The target is a bacterial DUF2171 domain-containing protein.

Target sequence: MVDTSRIKEHMPVVGSDGGHVGTVDHLDGQRIKLTASDPDAGGHHHFIHIDSIASIEGGQVRLNRTTAQAKDEWATA

Starting binder sequence: SAMDNIKKIYKRVKGSPEALRIFITIVIIFLQILAVAALPASKGKKILLKILEKQLTKEEDKLDQKMKNDKELRKVINKFESQAYDIISAAQ

In silico complex, binder last:
Amino acid sequence: MVDTSRIKEHMPVVGSDGGHVGTVDHLDGQRIKLTASDPDAGGHHHFIHIDSIASIEGGQVRLNRTTAQAKDEWATA
Amino acid sequence: SAMDNIKKIYKRVKGSPEALRIFITIVIIFLQILAVAALPASKGKKILLKILEKQLTKEEDKLDQKMKNDKELRKVINKFESQAYDIISAAQ
Repeated sequence: MVDTSRIKEHMPVVGSDGGHVGTVDHLDGQRIKLTASDPDAGGHHHFIHIDSIASIEGGQVRLNRTTAQAKDEWATA
Repeated sequence: SAMDNIKKIYKRVKGSPEALRIFITIVIIFLQILAVAALPASKGKKILLKILEKQLTKEEDKLDQKMKNDKELRKVINKFESQAYDIISAAQ
């Protein structure tokens, strides 16, 4: 159970393995929007559903899937 | 493309009348985003796009709740919203 009120602009988003996934822009309903300016975003505005969040701690959002899994979800365009 | 993701969403929701109604609303909002995005730049355009983006998010949240056990649908909605937001951002 994740307290989404703790999600703040500029927080890093990391995979379960600690790898960098993106940077929080803002919370948009049940999804967090990642900044397009993050080097790993490729210029696109990516969204992550809050059910993918394992924890919010140490000023960062940690996902319940690995970095590779999170980015693979983006690649099927 | 956004159309490809719309087709994928349709295929997953077509068996549920309630989910299908939400999906139709999502498509209407997306068409409204496209129409407004084509207008000349103005403060009114920016405000309308922000309203439409919020409405899109609201309907997607409803669809997520109705179809909460479909993890693949959630992924397709993420991609669709990314594409919609890219359009909105480029239009501003």

All structures and outcomes here are computed predictions, and real binding may differ.

## Step 1: Asp86

Does changing the binder's aspartate 86 to glutamine weaken binding relative to the starting design, our template? Yes, the prediction is far worse.

In helix 4, Asp86 hydrogen-bonds to the target's His44 and the backbone of His45. The variant cannot be placed confidently on the target, so its contacts are unknown. Glutamine is longer and uncharged, and either difference could matter.

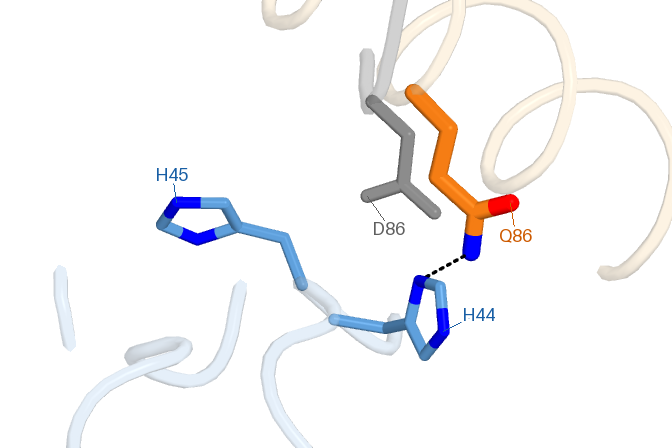
Aspartate 86 to glutamine, with the old side chain gray, the new one orange, and target His44 and His45 blue. These views use one predicted model apiece and draw its polar contacts as dashes; the text follows the consensus of the predictions, so the two can differ.

## Step 2: Arg74 and Ile77

Good or bad for binding: arginine 74 to methionine with isoleucine 77 to glutamine? Very bad, as modelled.

From helix 4, Arg74 forms a salt bridge with target Asp51 and rests against His49, while Ile77 leans on target Arg31. No reliable complex emerges. A charge and a branched nonpolar side chain disappear together, so neither substitution can be blamed alone.

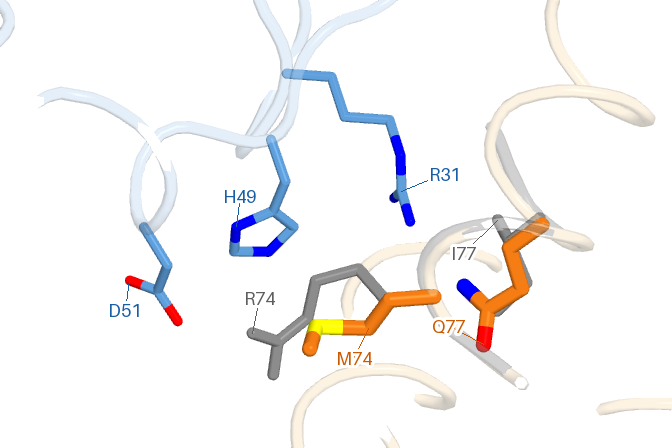
Arginine 74 to methionine and isoleucine 77 to glutamine, overlaid on the template's pose near target Arg31, His49 and Asp51.

## Step 3: Asp61

How does aspartate 61 to asparagine fare against the template? It is predicted to fare worse.

Asp61, in helix 3, lies against the target's Gly29 and Gln30 and hydrogen-bonds to the latter's backbone. Asparagine keeps the size, yet the binder's placement becomes uncertain, which suggests that the carboxylate matters.

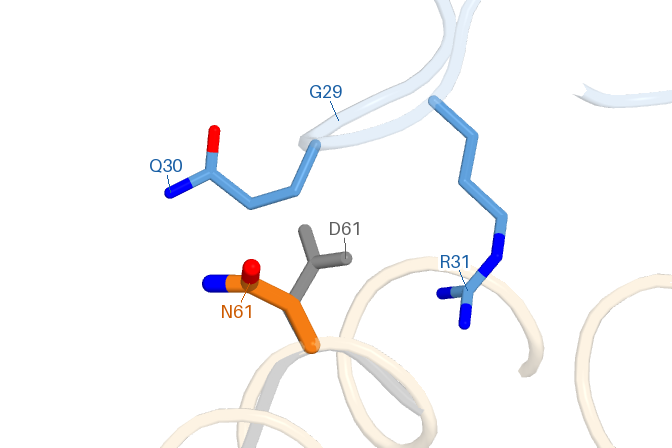
Aspartate 61 to asparagine, overlaid on the template's pose near target Gly29, Gln30 and Arg31.

## Step 4: Asp86

Is the aspartate 86 to asparagine variant a poorer binder than the template? Yes, it is expected to be much poorer.

Asparagine could in principle reach target His44 and His45 as aspartate does, but no dependable arrangement results. With length preserved, lost charge becomes the likelier explanation.

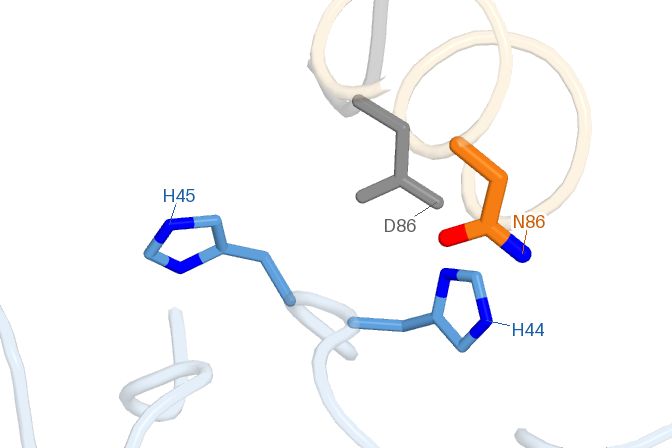
Aspartate 86 to asparagine beside target His44 and His45.

## Step 5: Arg74

Does arginine 74 to asparagine help or hurt? It hurts predicted binding.

The new contacts are unresolved, but a short, neutral amide cannot form the salt bridge to target Asp51 and offers His49 less surface. Methionine also lacks the charge, so a long, positive side chain probably suits this spot.

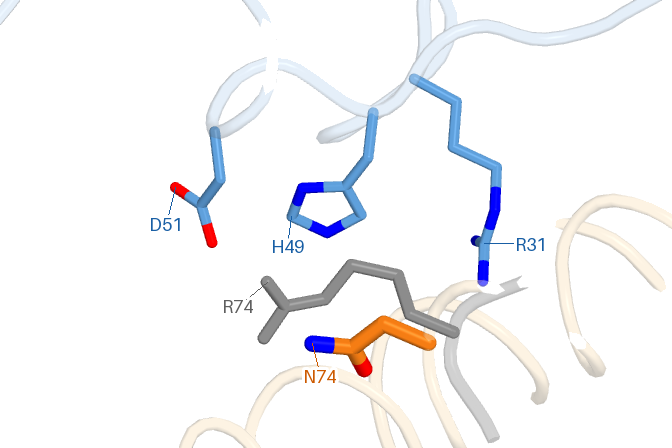
Arginine 74 to asparagine beside target Arg31, His49 and Asp51.

## Step 6: Asp64

How does aspartate 64 to glutamate compare with the template? Far worse, by prediction.

From helix 3, Asp64 makes a salt bridge with target Arg31 and a hydrogen bond with His49. Glutamate keeps the charge but yields no trustworthy complex. Its extra carbon may push the carboxylate out of position.

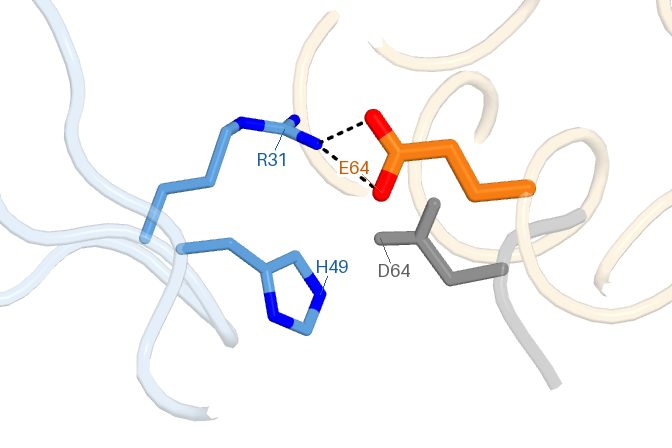
Aspartate 64 to glutamate beside target Arg31 and His49.

## Step 7: Glu60

Good or bad: glutamate 60 to leucine? Very bad for computed binding.

Glu60, in helix 3, only grazes target Arg31, and the variant's position is uncertain, so contacts do not explain the large loss. An acid near that arginine may help at a distance.

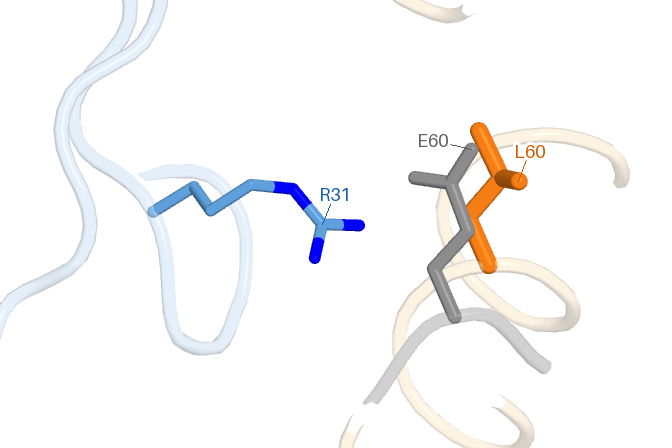
Glutamate 60 to leucine near target Arg31.

## Step 8: Glu53

How would you expect glutamate 53 to arginine to fare? It is modelled as worse than the template.

Glu53, also in helix 3, sits near the target's similarly charged Asp28. Reversing the charge might seem attractive, but no convincing complex appears, and the known contacts do not say why.

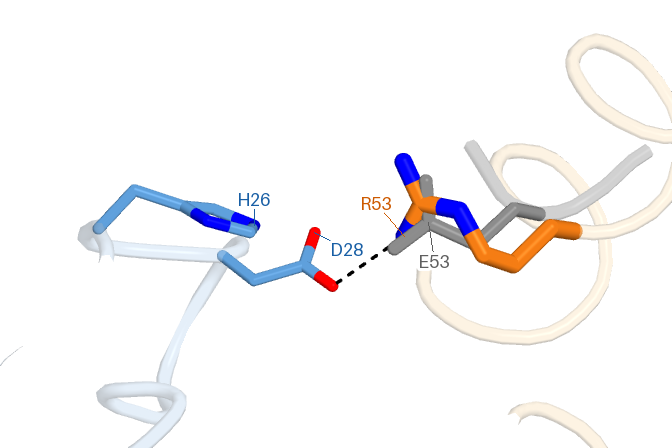
Glutamate 53 to arginine near target His26 and Asp28.

## Step 9: Ser89

Does serine 89 to lysine make binding worse? Yes, far worse in the prediction.

Ser89, near the end of helix 4, touches target His45 and hydrogen-bonds to it. Lysine leaves the binding arrangement in doubt. Its length or positive charge may sit poorly beside the histidine.

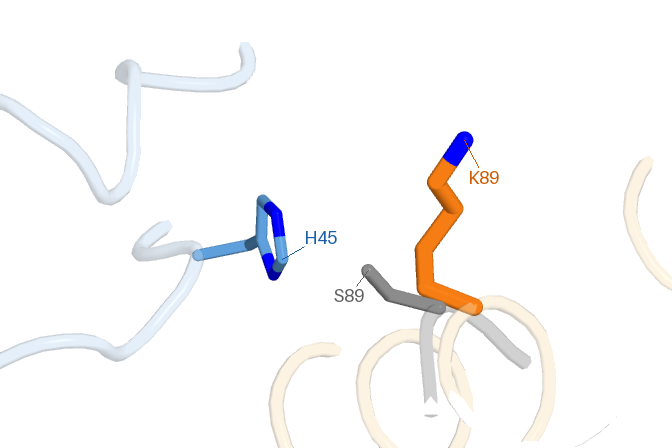
Serine 89 to lysine beside target His45.

## Step 10: Glu60 and Asn78

Helpful or harmful: glutamate 60 to aspartate with asparagine 78 to histidine? The pair is predicted to be very harmful.

Both original residues meet target Arg31, Glu60 faintly and Asn78 through a hydrogen bond from helix 4. The shorter acid or the bulkier ring could be responsible, but they arrive together and the variant has no reliable placement.

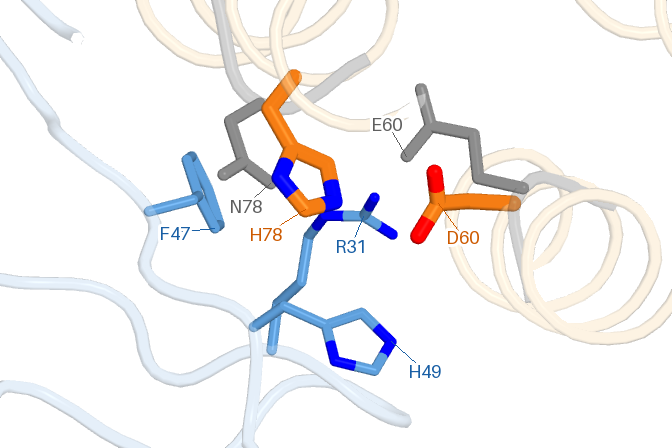
Glutamate 60 to aspartate and asparagine 78 to histidine, overlaid on the template's pose near target Arg31, Phe47 and His49.

## Step 11: Asp86

How does aspartate 86 to threonine measure up to the template? Its computed binding is far worse.

Threonine offers a hydroxyl, but its contacts with target His44 and His45 cannot be established. Three neutral, polar replacements now point toward a need for negative charge here.

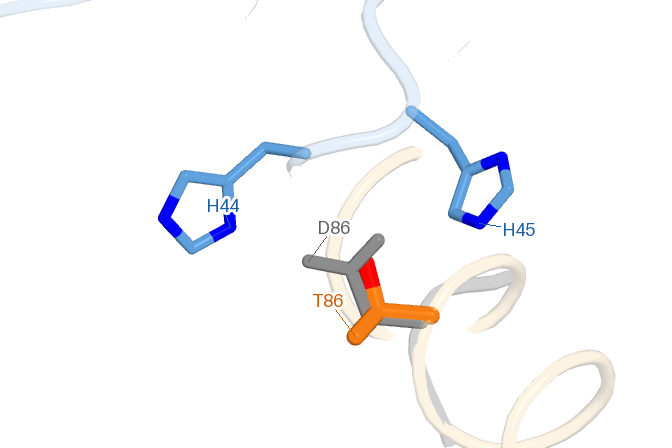
Aspartate 86 to threonine, overlaid on the template's pose near target His44 and His45.

## Step 12: Asp4 and Glu81

Is binding worse with aspartate 4 to asparagine and glutamate 81 to glutamine? No, it is predicted to be better, and this variant becomes the template.

In helix 1, Asp4 has no consistent contact, while Asn4 brushes target Ala77. In helix 4, Gln81 keeps Glu81's packing against target Phe47 without placing a negative charge near Asp28. Elsewhere, binder Asn78 gains contact with Phe47, and binder Lys75 approaches the target's likewise positive Arg65. Relief of repulsion at Asp28 is plausible, though neither substitution is tested alone.

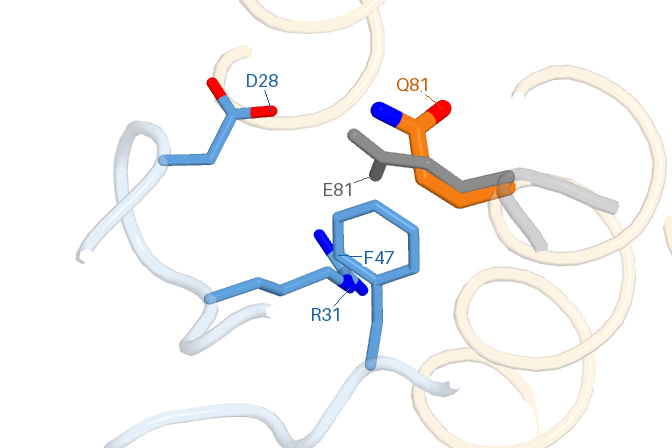
Glutamate 81 to glutamine beside target Asp28, Arg31 and Phe47.

## Step 13: Ser82

Does serine 82 to glycine bind worse than the template? No, it is modelled as far better, and the substitution is kept.

Ser82 hydrogen-bonds to the backbone of target His45, whereas Gly82 only skims His45 and Phe47. Glycine usually destabilizes helices, and these contacts do not explain the gain. Perhaps removing the side chain lets helix 4 settle more comfortably against the target.

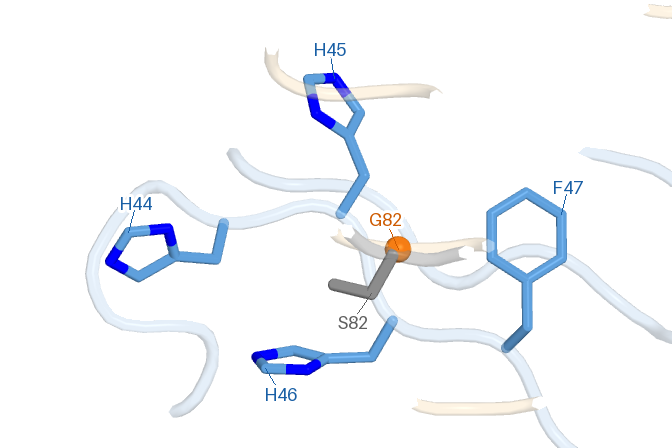
Serine 82 to glycine beside target His44, His45, His46 and Phe47.

## Step 14: Ser89

Good or bad for binding: serine 89 to aspartate? Good, by prediction, and it joins the template.

Ser89 by now makes only glancing contact with target His45. Asp89 presses against that histidine and hydrogen-bonds to it, although a backbone hydrogen bond between binder Arg74 and target Arg31 is lost. Given the lysine result, this histidine-bearing loop seems to prefer acidic partners.

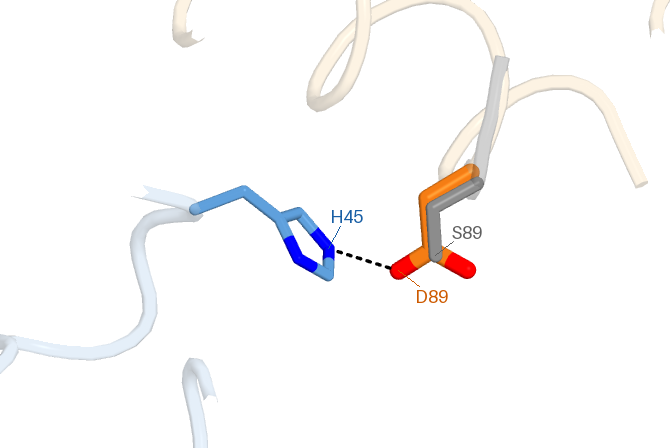
Serine 89 to aspartate beside target His45.

## Step 15: Asp61 and Asp64

How does aspartate 61 to leucine with aspartate 64 to leucine fare? It is expected to bind far worse than the template.

Leucine side chains cannot reproduce Asp61's hydrogen bond to the target's Gln30 backbone, or Asp64's links to target Arg31 and His49. No credible complex is found. Lost polar contacts are the likely cause, though each substitution's share is unknown.

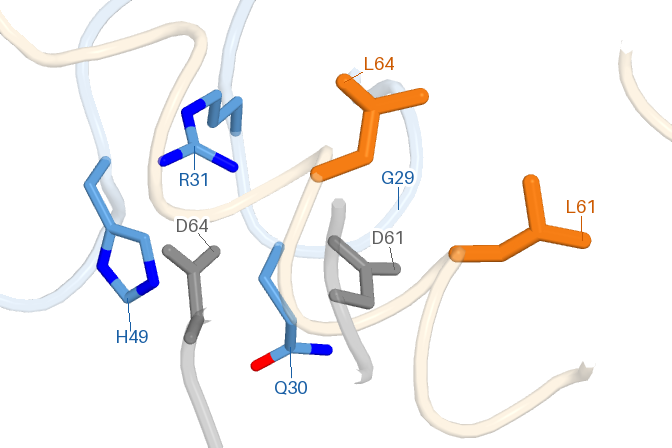
Aspartates 61 and 64 to leucine, overlaid on the template's pose near target Gly29, Gln30, Arg31 and His49.

## Step 16: Lys71 and Lys79

Do lysine 71 to tyrosine and lysine 79 to arginine together weaken binding? No, predicted binding improves, and both helix 4 substitutions are kept.

Lys71's salt bridge to target Asp51 gives way to Tyr71 lying against target Arg65 and hydrogen-bonding to it. Lys79 touches target Glu73 and Trp74 and hydrogen-bonds to the Glu73 backbone, while Arg79 retains only the packing against Glu73. Binder Lys75 also loses a salt bridge to Glu73. Tyrosine's ring and hydroxyl suit arginine and may outweigh these losses, but the gain belongs to the pair.

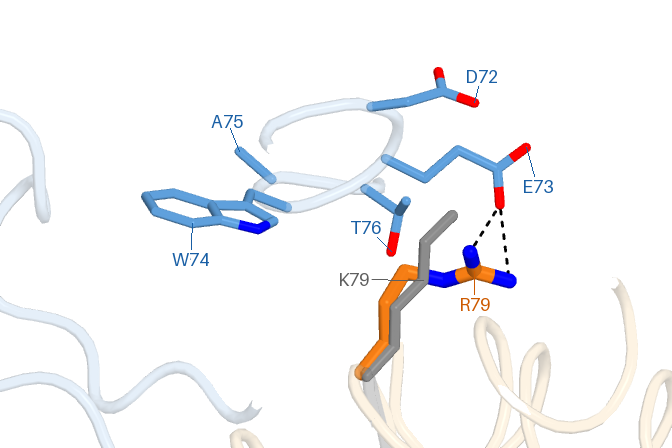
Lysine 79 to arginine beside target residues Asp72 through Thr76.

## What the target favors

The best design overall combines steps 12, 13, 14 and 16, and is predicted to bind far better than the start, with a confidently modelled interface.

Final binder sequence: SAMNNIKKIYKRVKGSPEALRIFITIVIIFLQILAVAALPASKGKKILLKILEKQLTKEEDKLDQKMKNDYELRKVINRFQGQAYDIIDAAQ

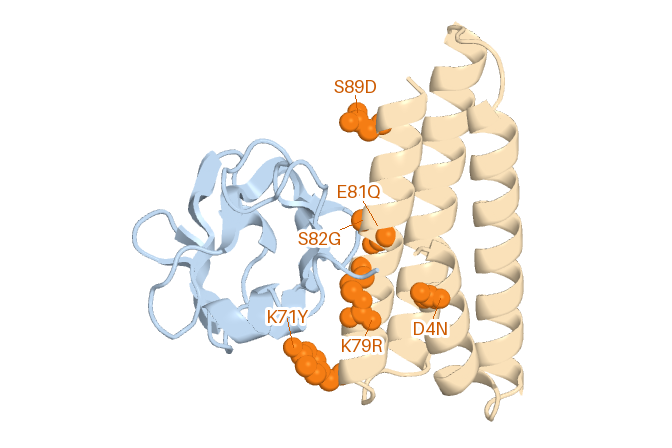
The final complex, with the target pale blue, the binder pale orange, and side chains that differ from the start as orange spheres.

The predictions favor a largely polar interface carried by binder helices 3 and 4. They favor short acids at 61, facing the target's Gln30 backbone, at 64, facing Arg31 and His49, and at 86 and 89, along the loop holding His44 and His45. Binder Arg74 supplies a long, positive partner for target Asp51. Binder Ile77 and Asn78 meet target Arg31, and binder Tyr85, never varied, covers target Lys33, His45 and Phe47.

Glycine is strongly favored over serine at binder position 82. Neutral Gln81 and aromatic Tyr71 also look useful, though each is supported only as part of a pair. The predictions argue against neutralizing the binder's Asp61, Arg74 or Asp86, lengthening Asp64, replacing Glu60 with leucine, or putting long, positive side chains at 53 or 89.